Q: How can a small helical binder grip a surface where oily side chains sit among lysines and glutamines? The site is on a bacterial ribosomal RNA small subunit methyltransferase G.
The target sequence is: MQERELLIIYKEFLKKYNKVLNLTSKNVNLDEIINQSIYIEKFIEKNSKIMDVGSGGGIVGIPLKIIRNDLVVYLIERSQKKSTFLQIVIKKLNLSNIFVINEDYRNLKISEKFDVIIARALGNYHFFIKTLKKFLKEGGKFIIFSDFECEEFKTIKEKIGNLVISILIPLKF
The starting binder is: QKLTKEDKERKDKKKRKEMIEIIKDFLEEIREYLEEIEYKSPDGDPDNEEKEAQERQDETMRKALAQMEKEYKKMKQ

Folding the sequences together gives this model.
Amino acid sequence: MQERELLIIYKEFLKKYNKVLNLTSKNVNLDEIINQSIYIEKFIEKNSKIMDVGSGGGIVGIPLKIIRNDLVVYLIERSQKKSTFLQIVIKKLNLSNIFVINEDYRNLKISEKFDVIIARALGNYHFFIKTLKKFLKEGGKFIIFSDFECEEFKTIKEKIGNLVISILIPLKF
Amino acid sequence: QKLTKEDKERKDKKKRKEMIEIIKDFLEEIREYLEEIEYKSPDGDPDNEEKEAQERQDETMRKALAQMEKEYKKMKQ
Repeated sequence: MQERELLIIYKEFLKKYNKVLNLTSKNVNLDEIINQSIYIEKFIEKNSKIMDVGSGGGIVGIPLKIIRNDLVVYLIERSQKKSTFLQIVIKKLNLSNIFVINEDYRNLKISEKFDVIIARALGNYHFFIKTLKKFLKEGGKFIIFSDFECEEFKTIKEKIGNLVISILIPLKF
Repeated sequence: QKLTKEDKERKDKKKRKEMIEIIKDFLEEIREYLEEIEYKSPDGDPDNEEKEAQERQDETMRKALAQMEKEYKKMKQ
């Protein structure tokens, strides 16, 4: 089954259950959101391990995994209902090397380190960076789907339509 | 064009009915997920970490099922 077919199945599943699970914001253009998510794959090295924080319906991590089967993806989602949706979708799409952690990222206690840590529509990004920097590999980066910068990081801004994506690379470590 | 009170109530009732049906479908997806895992019980004795990870996932799904069944019953009243 090819990437295009998997994306169609994912979108249909997301549209259906978003009506009752609040997986994404209302009135979003799913094709646009998925294209924005896919756009960042060019900033992700081959065979990278990535963390998608506050995954929701998986609108970043799942499309990325579909088009980049080489990635190892961790979906961090505090909502039990949304985490359940993510697990069902992963199984329905028969995706491997993609994992759901039903935890608040502020309480995350894992030993893994990541090449890329990603957030979309999470908010409070200064606290997010401070809390999750310890999970970043040397040479790793944050990708935030918002116009954001932080003093201890070199920031590269990318613009997709009206969306600004901020890529933050630690100046130290 | 303003919607009458009756038109608005009819749309709300239809929307609620649709939402209940979608929740029912999601409950069925969870049950199918759990049934498929139990059917494929591990015969090769997966290592302890794989077994523990699978058991944690199963527990999360069972908790989700219980929570959503409770919500489903409330919506149907």

A: It has to cover the nonpolar groups without stranding the polar ones. The binder's first helix lies against target residues including Tyr17, Val20, Phe85 and Ile88, and its second runs past Gln80, Lys81, Thr84 and Gln87. All structures and outcomes here are computed predictions, untested by experiment.

Q: Each mutant is compared with the baseline, the best design so far. Binder Ala53, in the second helix, has no steady contact with the target. What does Ala53Tyr do?

A: It is predicted to boost binding, and becomes the baseline. The tyrosine rests against target Phe99 and hydrogen bonds to the backbone of Val100. Binder Gln57 also gains a bond to that backbone, while Thr60 meets target Gln80 and Asn102. The larger residue probably extends the interface onto a strand that alanine cannot reach.

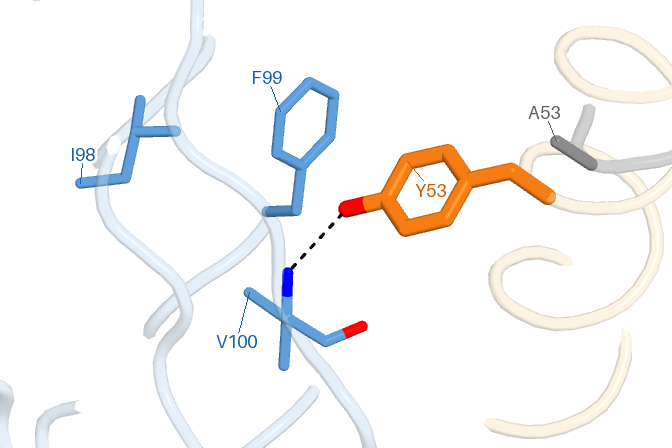
Ala53Tyr beside target Ile98, Phe99 and Val100, with the old side chain gray, the new one orange and target residues blue. In every panel, a dashed line is a polar contact in that particular model; some don't hold up in repeat predictions, and the text doesn't count them.

Q: In the first helix, Phe26 touches target Tyr17, Leu21, Thr84, Phe85 and Ile88, and Tyr33 touches Gln87, Ile88 and Lys91. What about Phe26Pro with Tyr33Met?

A: The pair is predicted to be severely damaging, and the binder has no reliable placement on the target. Both aromatic rings are gone and proline tends to disrupt helices, but the blame cannot be apportioned.

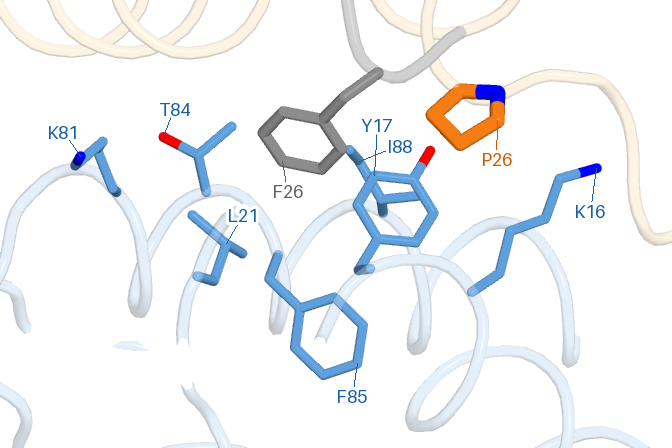
Phe26Pro with target Tyr17, Leu21, Phe85 and Ile88.

Q: Glu71, in the second helix, forms a salt bridge with target Lys81. How does Glu71Met fare?

A: Predicted binding diminishes. Methionine only grazes target Val20 and Lys81, and binder Gln67 shifts from Lys81 to a hydrogen bond with Gln80. Such faint contact seems a poor replacement for a charge pair.

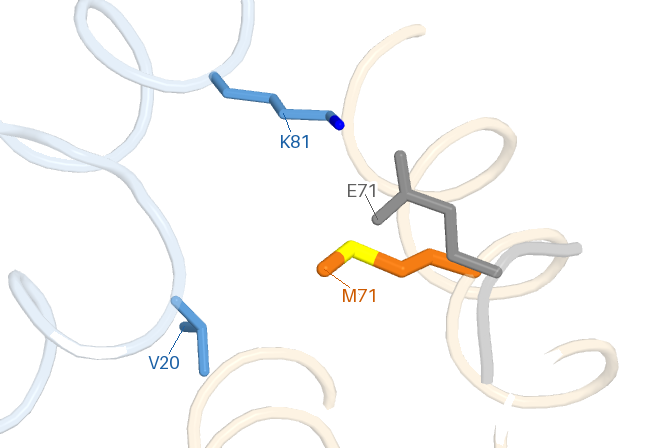
Glu71Met with target Val20 and Lys81.

Q: Asp25, in the first helix, touches target Lys16 and Tyr17 and forms a salt bridge with the lysine. And Asp25Glu?

A: It is predicted to be tolerated, with no gain, so aspartate stays. Glutamate loses touch with Tyr17 but keeps the bridge, suggesting room for either length.

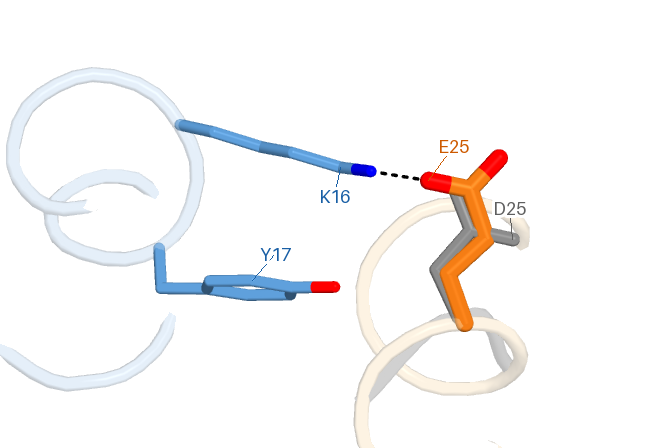
Asp25Glu with target Lys16 and Tyr17.

Q: Tyr53 contacts target Phe99 and the Val100 backbone, while Met61, on the same helix, lies against Thr84, Gln87 and Ile88. What follows from Tyr53Phe with Met61Phe?

A: Together they are predicted to diminish binding sharply. Phe53, lacking a hydroxyl, loses the hydrogen bond and the Phe99 contact and just brushes Val100. Phe61 keeps methionine's neighbors. The lost bond, crowding by the rigid ring at 61, or both could be responsible.

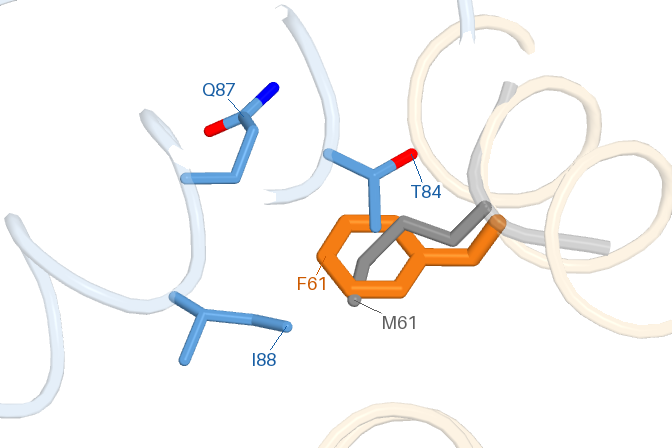
Met61Phe with target Thr84, Gln87 and Ile88.

Q: Phe26 sits among target Tyr17, Leu21, Thr84, Phe85 and Ile88. What happens with Phe26Ile alone?

A: A large loss of binding is predicted. Isoleucine reaches only Tyr17 and Leu21, and other contacts slip, including binder Tyr33 with target Gln87. Being hydrophobic is apparently insufficient: the ring's reach seems needed to span both target helices.

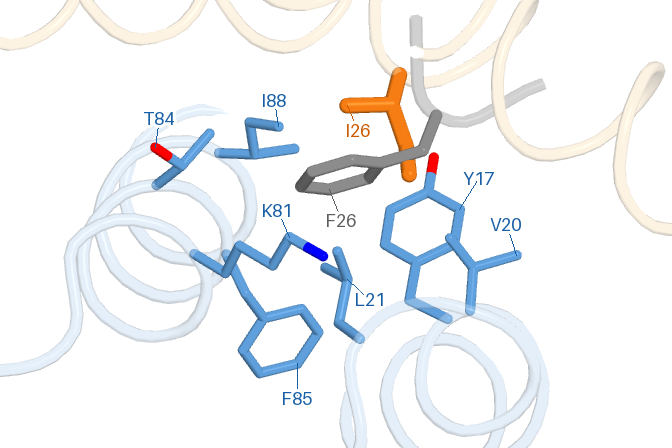
Phe26Ile with target Tyr17, Leu21, Thr84, Phe85 and Ile88.

Q: Glu29, in the first helix, touches target Phe13 and Ile88 and forms a salt bridge with Lys92. Gln67, in the second, touches Lys81. What of Glu29Arg with Gln67Asn?

A: Predicted binding is essentially unchanged, and neither is kept. Arg29 retains Phe13 and Ile88 and hydrogen bonds to Tyr17, but loses the bridge and sits near the like-charged Lys16. Asn67 hydrogen bonds to target Gln80. Gains and losses may cancel.

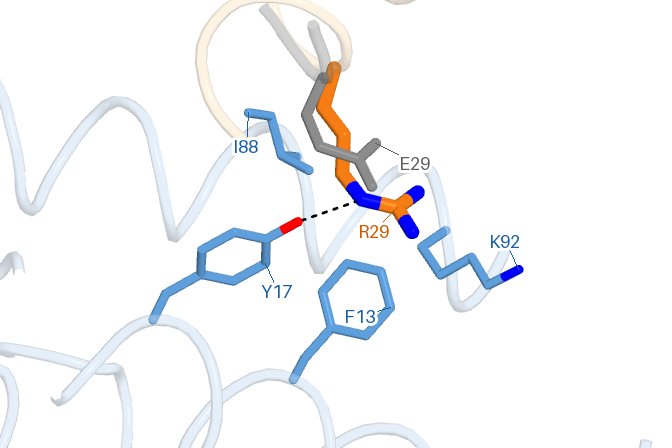
Glu29Arg with target Phe13, Tyr17, Ile88 and Lys92.

Q: Asp25Lys reverses the charge of a residue that touches target Tyr17 and pairs with Lys16. What is the result?

A: The reversal is predicted to be neutral, and the baseline stands. Lys25 lies against Lys16 despite their like charges, and binder Glu29 gains a hydrogen bond to Tyr17. Either that compensates or the original bridge contributes little.

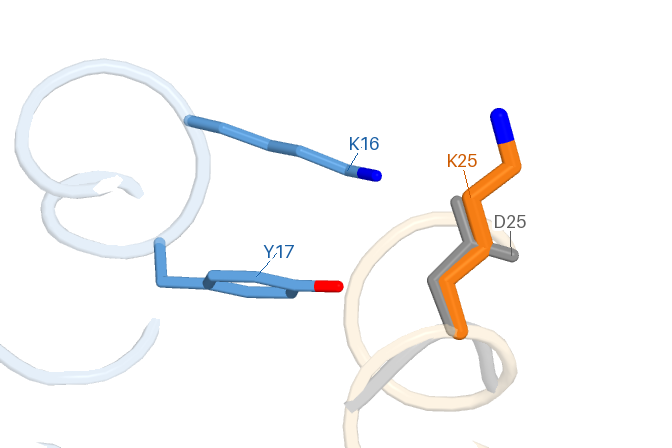
Asp25Lys with target Lys16 and Tyr17.

Q: Consider Glu29Leu with Met61Ala. The glutamate contacts target Phe13, Ile88 and Lys92, and the methionine Thr84, Gln87 and Ile88.

A: This mutant is predicted to be advantageous, and both mutations enter the baseline. Leu29 settles against Tyr17 and Ile88, while Ala61 scarcely reaches Thr84. Binder Ala64 gains contact with target Lys81 and Gln67 bonds to Gln80, though Phe26 leaves Thr84. Leucine may suit its nonpolar neighbors, and alanine may let the second helix sit closer, but neither can be credited separately.

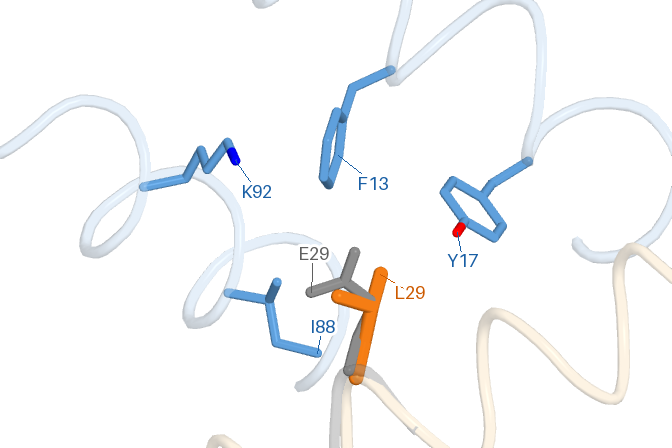
Glu29Leu with target Phe13, Tyr17, Ile88 and Lys92.

Q: Gln57, in the second helix, hydrogen bonds to target Gln87 and the Val100 backbone. How does Gln57Phe compare?

A: It is predicted to be damaging. The ring touches Ser83, Thr84, Gln87 and Val100 but makes neither hydrogen bond. It probably covers polar groups without satisfying them.

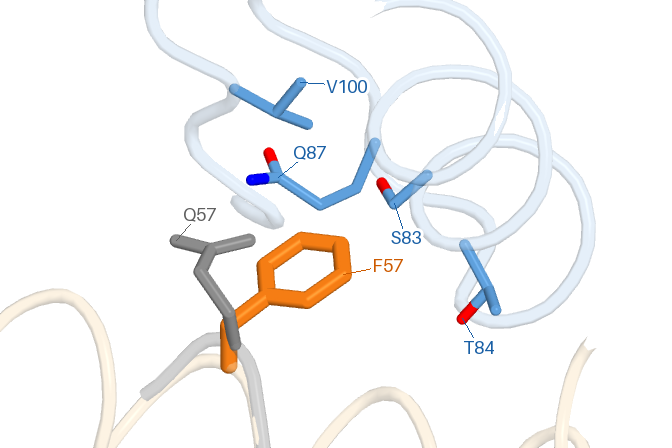
Gln57Phe with target Ser83, Thr84, Gln87 and Val100.

Q: Gln67 now hydrogen bonds to target Gln80 and lies along Lys81. What about Gln67Leu?

A: Little changes in predicted binding, so glutamine stays. Leucine keeps the Lys81 contact and gives up the bond, while backbone hydrogen bonds appear from binder Gln57 to target Gln87 and from Thr60 to Thr84. The bond to Gln80 looks dispensable.

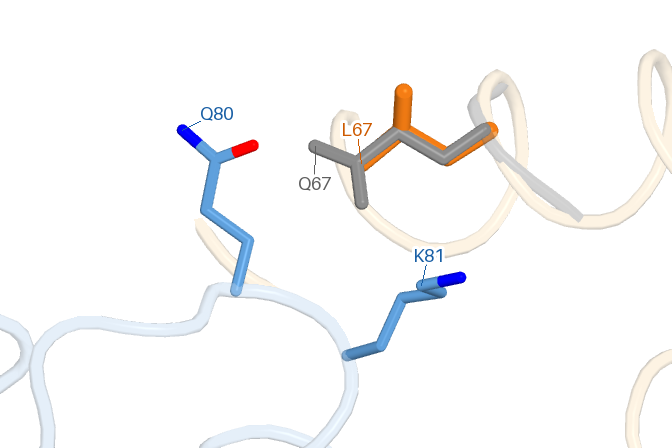
Gln67Leu with target Gln80 and Lys81.

Q: Glu52, in the second helix, has no lasting target contact, and Glu71 pairs with target Lys81. What do Glu52Val and Glu71Asp do together?

A: They are predicted to be tolerated, without displacing the baseline. Val52 also stays clear of the target, and Asp71 preserves the salt bridge. Given the methionine result, charge seems to matter more than length at 71.

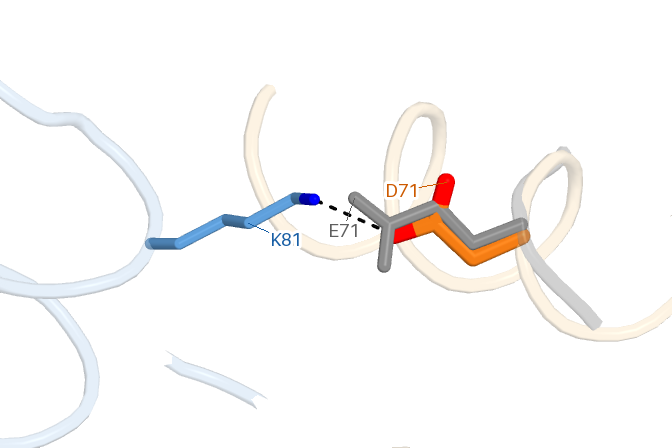
Glu71Asp with target Lys81.

Q: Glu36, in the first helix, rests against target Lys91. Does Glu36Asp matter?

A: No appreciable change in binding is predicted, and it is not adopted. Aspartate keeps the contact and makes a salt bridge with Lys91, perhaps too exposed to water to add much.

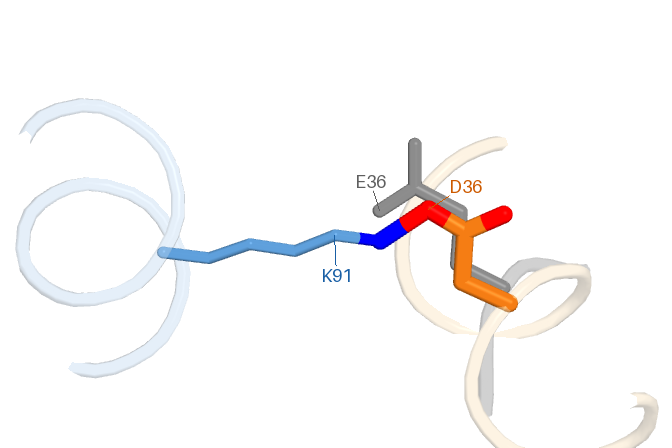
Glu36Asp with target Lys91.

Q: And Glu36Gln, which removes the charge beside target Lys91?

A: Predicted binding again holds level, and glutamate remains. Glutamine touches the lysine and hydrogen bonds to it, so a neutral polar group appears to serve as well as an acid.

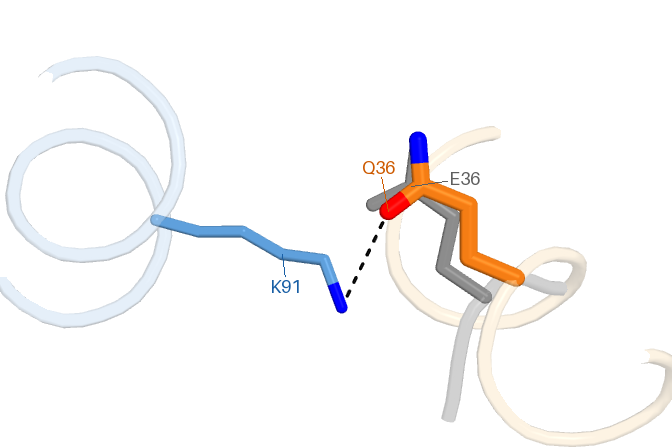
Glu36Gln with target Lys91.

Q: Ile23, in the first helix, touches target Val20. What does Ile23Val do?

A: Trimming it is predicted to be tolerated, with no reason to keep the change. Valine still reaches Val20, so the extra carbon probably adds little.

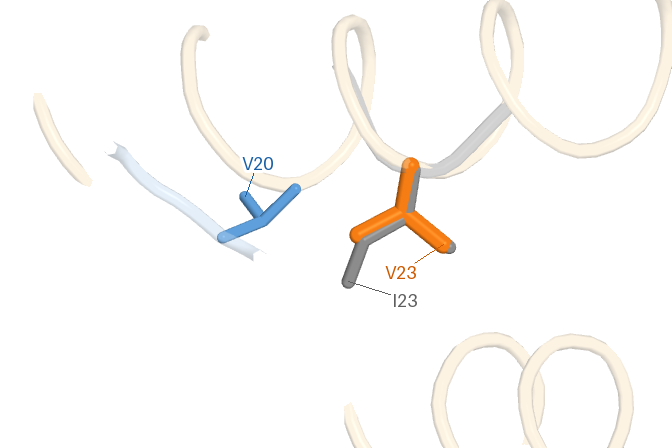
Ile23Val with target Val20.

Q: Met19, a turn away, shares target Val20 with Ile23. What about Met19Gln with Ile23Met?

A: The pair leaves predicted binding about where it is and is not carried forward. Gln19 keeps the Val20 contact and hydrogen bonds to the backbone of target Lys19, while Met23 only skims Val20. The new bond may offset looser packing.

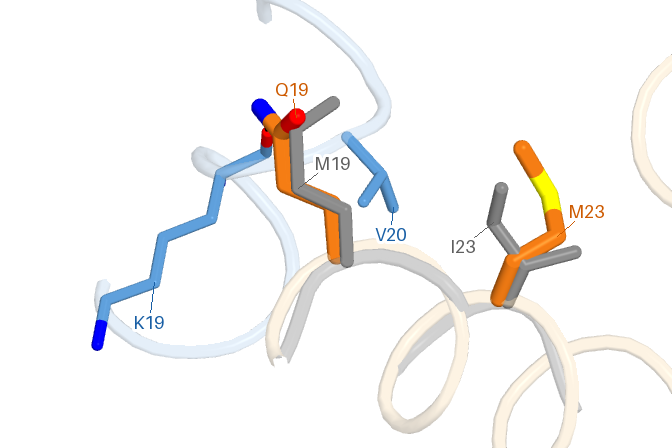
Met19Gln and Ile23Met with target Lys19 and Val20.

Q: Gln57 bonds to target Gln87 and the Val100 backbone, and Glu71 pairs with Lys81. How does Gln57Ser with Glu71Asp fare?

A: It is predicted to diminish binding. Serine keeps the bond to Gln87 but loses Val100, and Asp71 retains its bridge. Since Glu71Asp appears harmless alongside Glu52Val, the likelier cause is that serine is too short to link both partners.

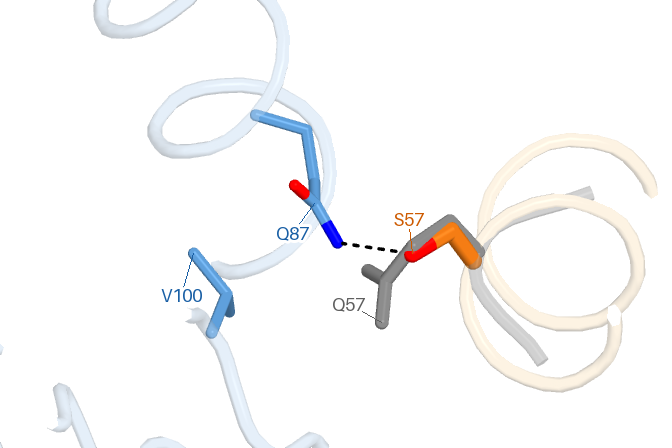
Gln57Ser with target Gln87 and Val100.

Q: Leu29 lies against target Tyr17 and Ile88. What happens with Leu29Phe?

A: The mutation is predicted to be damaging. The ring adds contact with Phe13, but binder Ile22 loses target Lys16 and Ala64 loses Gln80, while Asp25 trades packing against Tyr17 for a hydrogen bond. A broad, rigid ring may shift the binder in a way that flexible arginine does not.

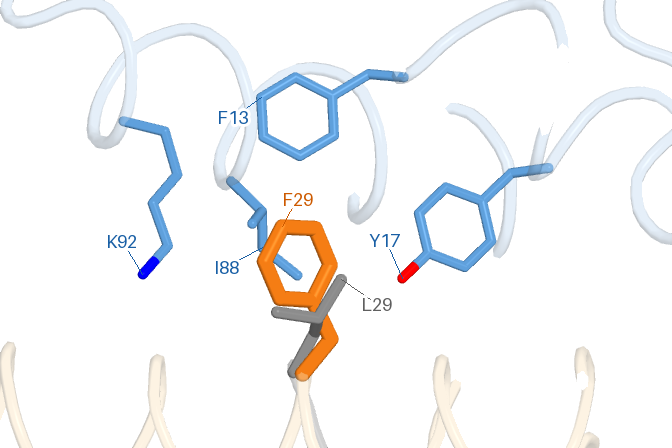
Leu29Phe with target Phe13, Tyr17, Ile88 and Lys92.

Q: Which design is best overall?

A: The one carrying Ala53Tyr, Glu29Leu and Met61Ala. It is predicted to bind far better than the start, with a confidently modelled interface.
Its sequence is: QKLTKEDKERKDKKKRKEMIEIIKDFLELIREYLEEIEYKSPDGDPDNEEKEYQERQDETARKALAQMEKEYKKMKQ

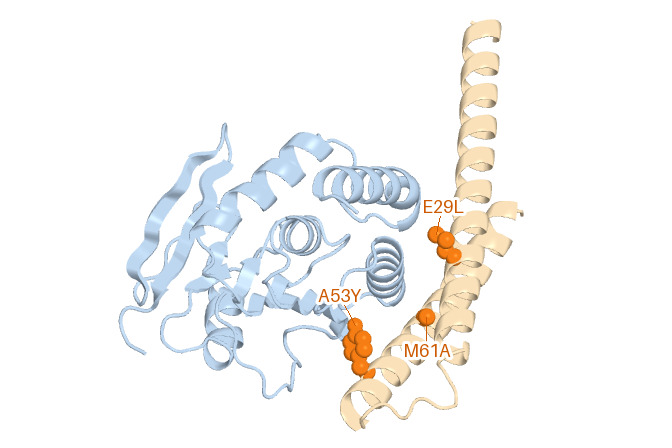
The final complex, with the target pale blue, the binder pale orange and the side chains that differ from the start as orange spheres.

Q: What does this target want from a binder?

A: The predictions favor a nonpolar center with well-placed polar contacts around it. On the binder's first helix, that means phenylalanine at 26, against target Tyr17, Leu21 and Phe85. Leucine at 29 is favored together with alanine at 61 on the second helix. Ile22 and Tyr33 also make broad contacts, though their individual worth is unknown.

On the second helix, the predictions favor tyrosine at 53 and glutamine at 57, both bonding to the target's Val100 backbone, and an acid at 71 facing Lys81. Binder positions 19, 23, 25, 36, 52 and 67 appear more forgiving.

They argue against isoleucine at 26, proline within that helix, phenylalanine at 29 or 57, a short side chain at 57, phenylalanines at 53 and 61 together, and loss of the charge at 71.